Designing a minibinder against a glyoxalase-family protein

The target was a glyoxalase/fosfomycin resistance/dioxygenase domain-containing protein.

Target sequence: MQLNHYLNFQGQAEQAFNFYKSVFGGEFGMLSRYGDMPAPEGVTLSEADKNLVLHVSLPINEYTVLMASDTNDQFCAPNSVFTQGNNHYISINLEKDEQEKAKQLFDALSVNGQIEMPLEKTFWGALYGAFTDQFGIKWMVNCQLDT

Starting binder: MTKEEAKKIYRKMLLAFMQFLVQAQFLSSDEAIEELKDDLVEYFLRNGVKSAEVSWRREKNGIKVSIKGFELYPLNQ

Modelled complex:
């Protein structure tokens, strides 16, 4: 069993995932757009709609893939509305020999975002910080310091 | 069919296509992806799509999927 994060955006998924790729490295596993499914007679997609992300994936490591789609009101269920939430965090957990990587990830991901807790040593002996990134995604960074 | 019906079917098939993309990336074998692709095409045909050709190929970092000949039944005049 594998759990992955699946993110939703209102047209910024490609911009966000290019940013995440610049921070985490690697290559997209998939990038498909609404326009990759041809519009049949009677259906019109604007150029903006065609470029919306239907699915993008960024493998982070052997066991973790970040994924996302852009939502579009025209193609959502009638009672489905996009709402940015505040009740979910993506937690990045790092080992005791990765303290410099923890700082680099925190600084890079939080650029133009809102730091909620600065990355600092905690009472339980870890580096910990939390922020909302420039796309509204909430992150925690937790790095072990000692055994 | 009407334009509204066509749009509803297209939306449903677009969501099915997205679900296919999500699932295919976790399949370990080409045979499993091919079976899932055949299931997608059958789902299209059972749900108001007149014709569709779905193909895929493995690339360096993932898979590339192409849909061609995607047609619904004719619109009402």
């Amino acid at each position: 069993m594998q759990l992955n994060h699946y993110l939703n955006f209102q047209g910024q998924a490609e911009q966000a995932f290019n940013f995440y790729k610049s921070v985490f490295g690697g290559e997209f596993g998939m990038l498909s757009r609404y326009g990759d499914m041809p519009a049949p007679e009677g259906v019109t997609l604007s150029e903006a709609d065609k470029n919306l992300v239907l699915h993008v994936s960024l493998p982070i490591n052997e066991y973790t893939v970040l994924m996302a789609s852009d939502t579009n009101d025209q193609f959502c269920a009638p009672n489905s509305v996009f709402t940015q939430g505040n009740n979910h965090y993506i937690s990045i957990n790092l080992e005791k020999d990765e303290q410099e990587k923890a700082k680099q990830l925190f600084d890079a991901l939080s650029v133009n975002g809102q730091i909620e807790m600065p990355l600092e040593k905690t009472f339980w002996g870890a580096l910990y910080g939390a922020f909302t990134d420039q796309f509204g995604i909430k992150w925690m960074v937790n790095c072990q310091l000692d055994t | 069919m009407t334009k509204e019906e066509a749009k509803k079917i297209y939306r449903k098939m677009l969501l099915a296509f997205m679900q296919f993309l999500v699932q295919a990336q976790f399949l370990s074998s080409d045979e499993a992806i091919e079976e899932l692709k055949d299931d997608l095409v059958e789902y299209f045909l059972r749900n108001g799509v007149k014709s569709a050709e779905v193909s895929w190929r493995r690339e360096k970092n993932g898979i590339k999927v192409s849909i061609k000949g995607f047609e619904l039944y004719p619109l009402n005049q």

Every structure and outcome here was computed rather than measured, with effects judged at the predicted interface.

Trial 1. We began with A6M, Y10L and L21N, which probably left the binder holding the target far less tightly. In the binder's first helix, A6 had grazed target E41 and V43, Y10 had nestled against the target's M37–L45 loop and F75, and L21 had rested on target M30 and H55. The variant could not be placed reliably, so no single substitution could be blamed.

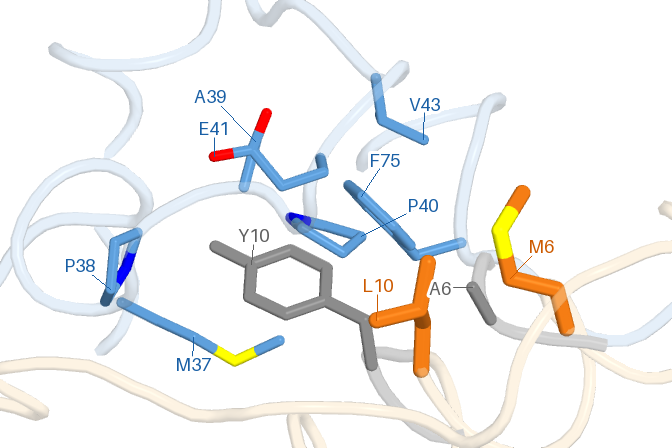
Binder Y10L and A6M near the target's M37–V43 loop and F75, with old side chains gray, new ones orange and target residues blue. Here and below, any dashes link polar atoms that lie close in one sampled model; the description keeps to bonds found in a majority of the models.

Trial 2. Y10F seemed neutral for predicted binding, and we kept the baseline. Removing the hydroxyl cost a hydrogen bond to the backbone of target M37 and the contact with P38. But the ring still met target M37, A39, P40, V43, L45 and F75, suggesting that its packing mattered more than the bond.

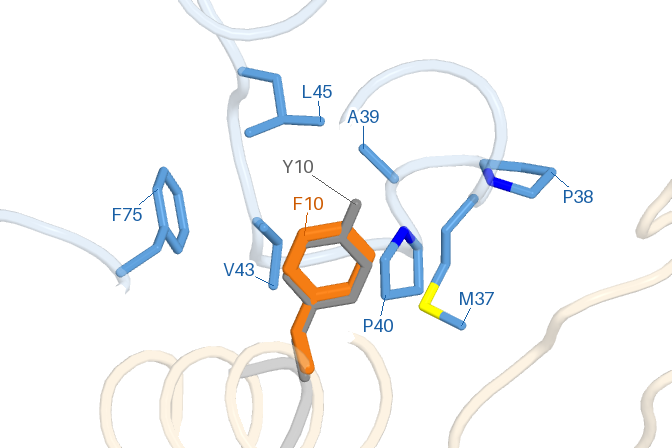
Binder Y10F among target M37, P38, A39, P40, V43, L45 and F75.

Trial 3. With Y10V and R11L, the complex was predicted to form less readily, and we dropped both. Valine reached only target P40 and V43, while binder position 11 traded target F75 for Q74. Binder F44 also lost target M37. A short side chain plausibly underfilled the space that a ring had occupied, although the substitutions were not separated.

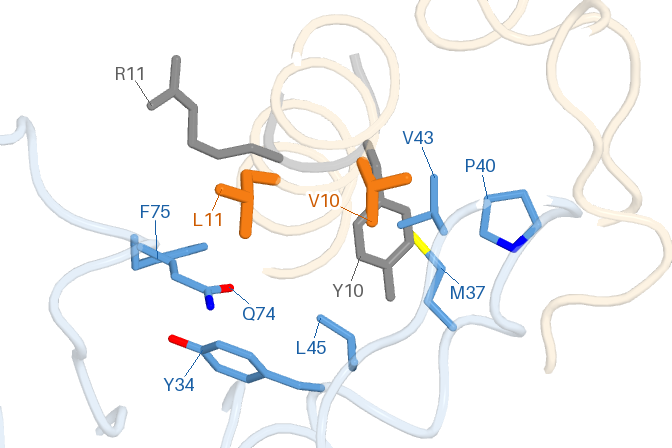
Binder Y10V and R11L beside target M37, P40, V43, Q74 and F75.

Trial 4. Against the baseline, I67R was computed to be negative for binding and was discarded. On the binder's second strand, isoleucine had lain against target M37 and P38. Arginine found no lasting partner, and binder M13 lost M37 as well. A long, charged side chain apparently suited this greasy patch poorly.

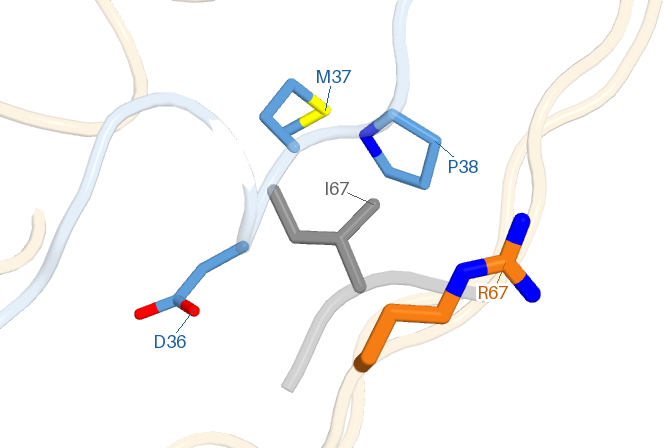
Binder I67R beside target D36, M37 and P38.

Trial 5. L21R probably left the binder gripping the target much less tightly, and the baseline stood. Leucine had covered M30 and H55 on the target's strands, whereas the arginine variant had no dependable placement. Burying a bulky charge there may have been costly, and this time one substitution alone was responsible.

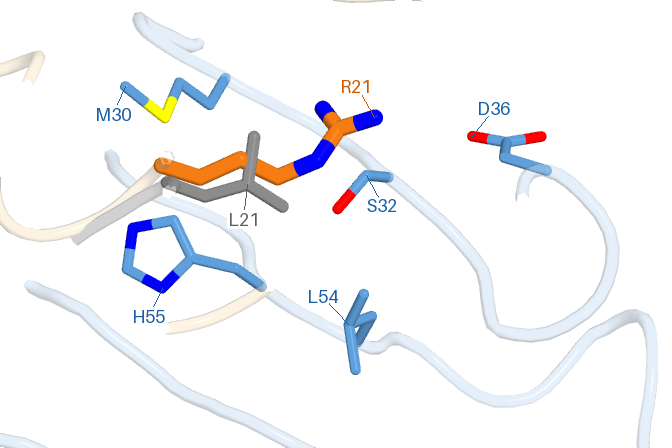
Binder L21R near target M30, S32, L54 and H55.

Trial 6. M18K with I63M seemed to help predicted binding, and this became the baseline. In the first helix, lysine kept methionine's contact with target L54, added Y6 and hydrogen-bonded to S69. That fitted its chemistry: a greasy stem with a polar tip. On the second strand, binder M63 still touched target M30 and gained a backbone-to-backbone hydrogen bond with G29. Either substitution, or both, could have supplied the gain.

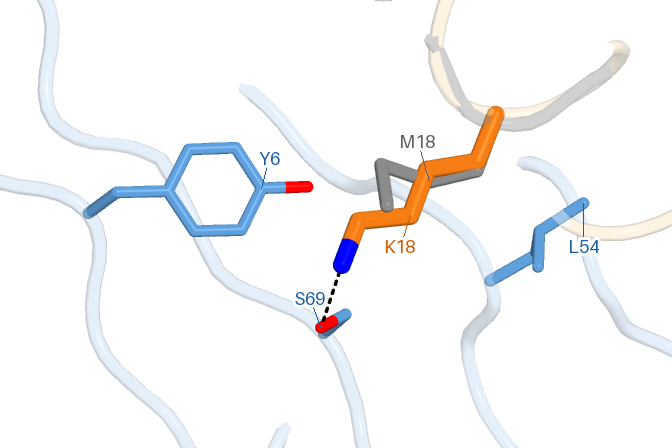
Binder M18K with target Y6, L54 and S69.

Trial 7. After F44M, I67L and L75F, the modelled complex formed less readily, so none was kept. Binder M44, in the second helix, only brushed target M37. Binder L67 held M37 but lost P38, and the binder's new F75 gave up the loop contacts with target E41 and G42. All remained hydrophobic, so shape was the likelier problem.

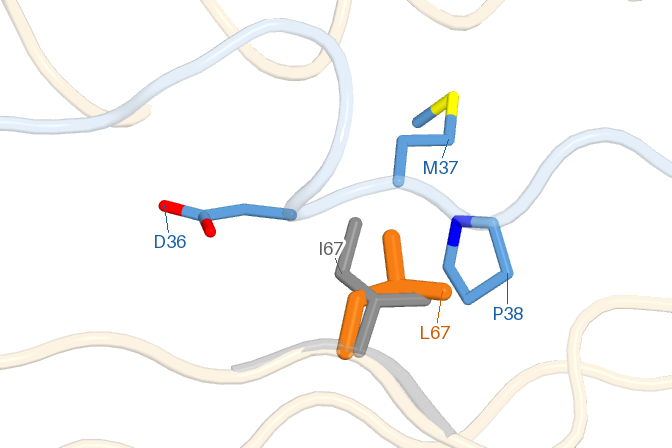
Binder I67L next to target D36, M37 and P38.

Trial 8. Y10F, now computed against the updated baseline, was flat for binding, and tyrosine stayed. The hydrogen bond to target M37 disappeared again. The ring exchanged target F75 for L45 but kept M37, A39, P40 and V43, reinforcing the idea that the hydroxyl was dispensable.

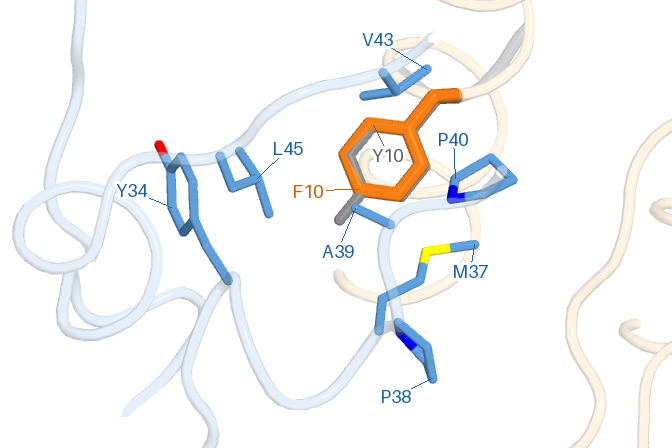
Binder Y10F with target M37, A39, P40, V43 and L45.

Trial 9. Q25E probably made the binder hold the target more tightly, and we carried it forward. This first-helix position kept its contact with target M30 and its hydrogen bonds to H55 and S57, while losing M67. No added contact explained the gain. Perhaps a carboxylate accepted those hydrogen bonds more strongly than an amide.

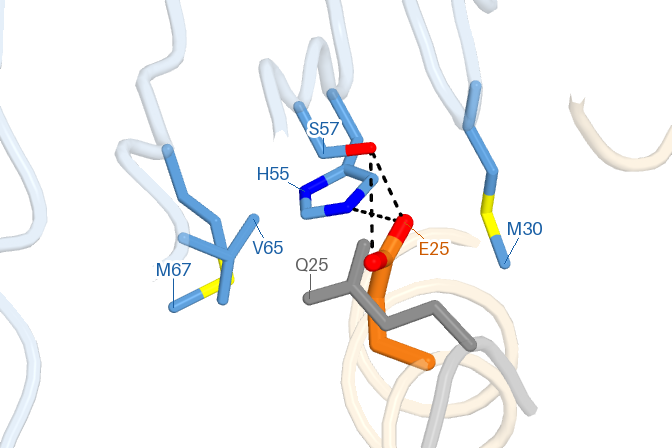
Binder Q25E facing target M30, H55, S57, V65 and M67.

Trial 10. Y10G, E25D and F70Y together seemed to hurt predicted binding badly, and were rejected. Glycine merely skimmed target P40 and F75. Binder D25 preserved the bonds to target H55 and S57, and Y70, in a binder loop, added target P38 to M37 and P40. Other contacts shifted both ways. Losing the ring at position 10 was the leading suspect, since glycine both leaves a cavity and tends to destabilize helices.

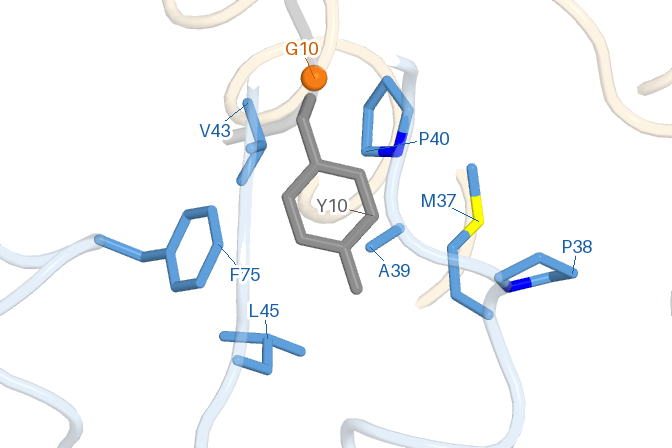
Binder Y10G beside the target's M37–L45 loop and F75.

Trial 11. With A24K, K64F and F70V, the complex was expected to form less readily, and the baseline remained. Binder K24 leaned more fully on target M30, although binder M63 lost that contact. Position 64 had no stable target partner either way. Binder V70 touched target P38 instead of M37 and P40, so losing that ring may have contributed.

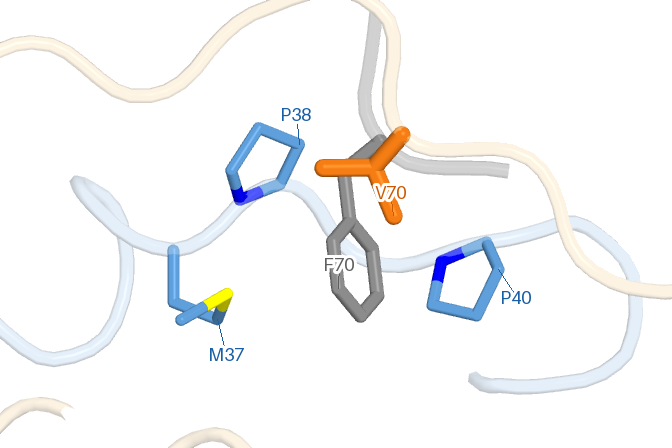
Binder F70V near target M37, P38 and P40.

Trial 12. Compared with the baseline, L14K, L21M and A24G were computed to be strongly negative for binding, and we set them aside. Binder K14 retained target Y34, L54 and F75 but lost M37. Binder M21 added target S32, and G24, like alanine, hardly reached M30. Those modest shifts did not explain so large a drop. A charge in hydrophobic surroundings, or another glycine tried within the helix, might have.

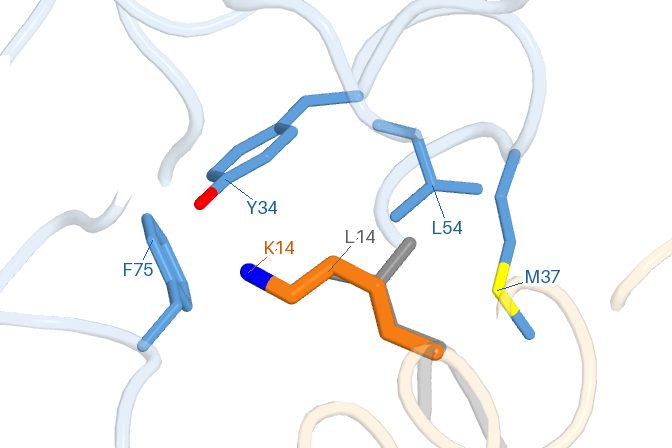
Binder L14K among target Y34, M37, L54 and F75.

Trial 13. F17Y and F70Y probably left the binder less tightly attached, so both phenylalanines stayed. In the first helix, Y17 still met target M37 and L54. Binder Y70 kept M37 but lost P40, and binder L75 lost target G42. Neither hydroxyl gained a hydrogen bond to the target, which may have left the added polarity uncompensated.

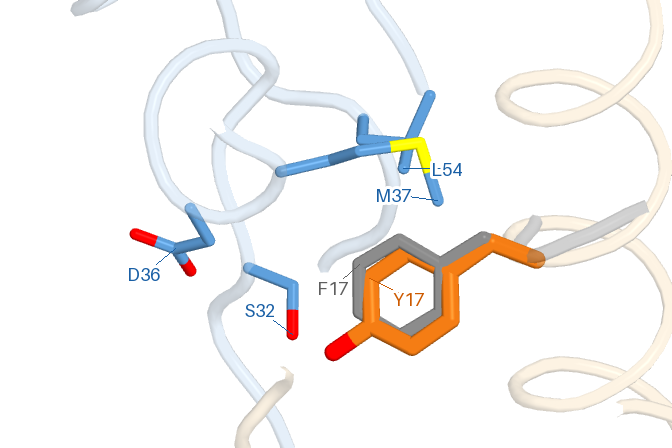
Binder F17Y near target S32, D36, M37 and L54.

Trial 14. A6V, R11Q and F44I seemed to hurt predicted binding and were not adopted. Binder V6 stayed at the fringe. Q11 reproduced arginine's contact with target F75 and its hydrogen bond to the Q74 backbone. However, binder I44 fell away from target M37, and binder Y10 lost its bond to that residue. As in trial 7, replacing F44 accompanied a setback, hinting that its ring helped enclose M37.

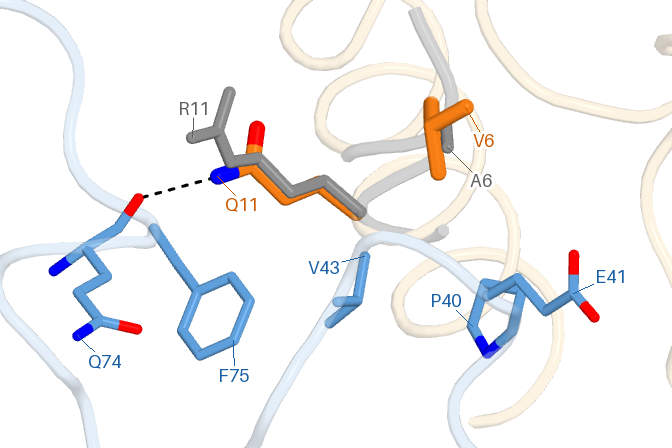
Binder R11Q and A6V with target P40, E41, V43, Q74 and F75.

Trial 15. With R11M and E25D, the modelled complex formed about as readily, and we kept the baseline. Binder M11 lay against target Q74 but lost the backbone bond and F75. The shorter D25 still touched target M30 and bonded to H55 and S57. Unless opposing effects cancelled, either acid served here, making E25D an unlikely main cause of the drop in trial 10.

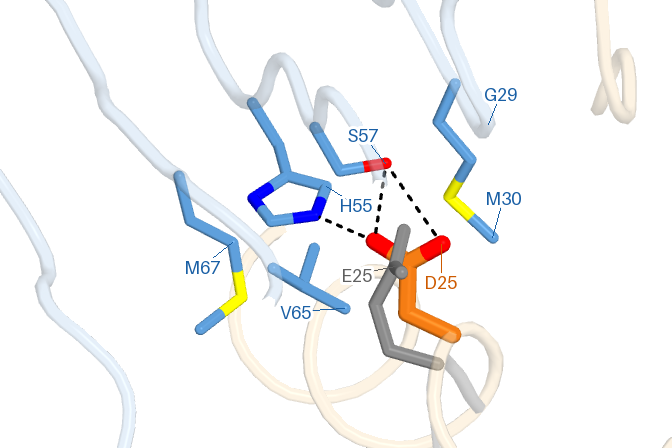
Binder E25D facing target M30, H55 and S57.

Trial 16. Against the baseline, M13A and L75I were computed to be flat for binding and were not retained. Alanine, in the first helix, kept only a glancing contact with target M37, while isoleucine preserved the contacts with target E41 and G42. Binder M13 thus appeared to be a minor partner for M37.

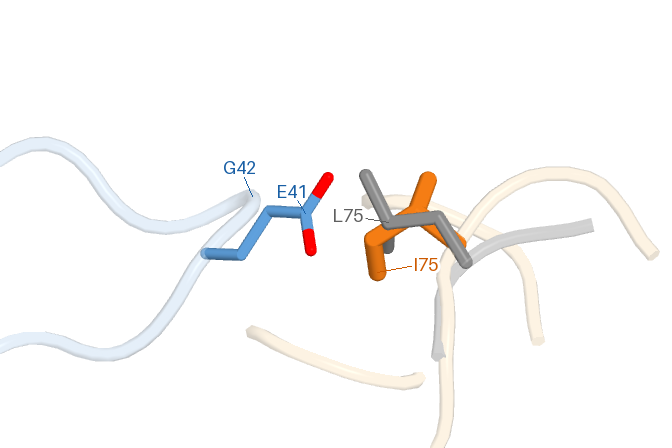
Binder L75I beside target E41 and G42.

Trial 17. K3L, L14M and M63Q probably left the binder holding the target more tightly, and became the baseline. Binder L3 only grazed target G42 and V43. M14 kept leucine's partners, target Y34, M37, L54 and F75, while Q63 retained target M30 and the backbone bond to G29. Elsewhere, binder Y10 gained a hydrogen bond to the target A39 backbone, K7 reached target V43 and F17 reached D36, although a few other contacts lapsed. A flexible methionine may have let the interface settle, but no substitution was tested alone.

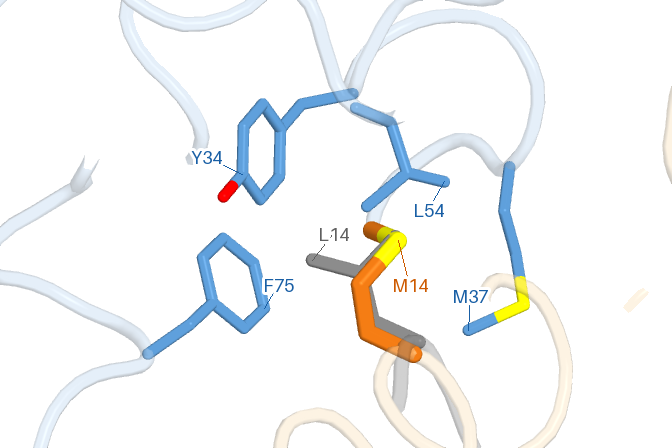
Binder L14M among target Y34, M37, L54 and F75.

That was the best design overall. It carried K3L, L14M, M18K, Q25E and I63Q, had a confidently modelled interface, and was predicted to bind far better than the start.

Final binder: MTLEEAKKIYRKMMLAFKQFLVQAEFLSSDEAIEELKDDLVEYFLRNGVKSAEVSWRREKNGQKVSIKGFELYPLNQ

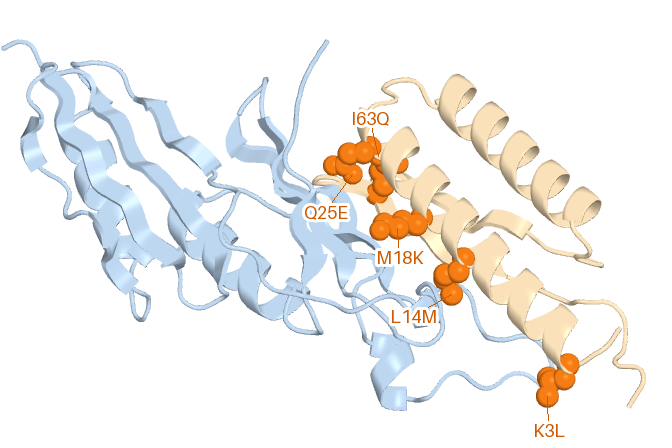
The whole final complex, with the target pale blue, the binder pale orange and side chains that differ from the start shown as orange spheres.

So what did this target want? The predictions favored a hydrophobic enclosure around target M37 and its loop. Binder position 10 called for an aromatic ring, with tyrosine or phenylalanine serving about equally. Around it, the favored designs had leucine or methionine at 14, isoleucine at 67, and phenylalanine at 17, 44 and 70, although the evidence for 14 and those phenylalanines came from combined substitutions.

Along the target's strands, the predictions favored leucine at binder position 21 and an acid at 25, facing target H55 and S57. Lysine at 18, reaching target S69, arrived in an improving pair. Position 63 accepted methionine or glutamine, consistent with its bond to target G29 running through the backbone.

The clearest things to avoid were arginines at binder positions 21 and 67. Small residues at 10, lysine at 14 and added hydroxyls at 17 and 70 also appeared only in designs predicted to bind more weakly. Overall, the models favored well-fitted nonpolar side chains in the core, with charges placed where the target offered a hydrogen-bonding partner.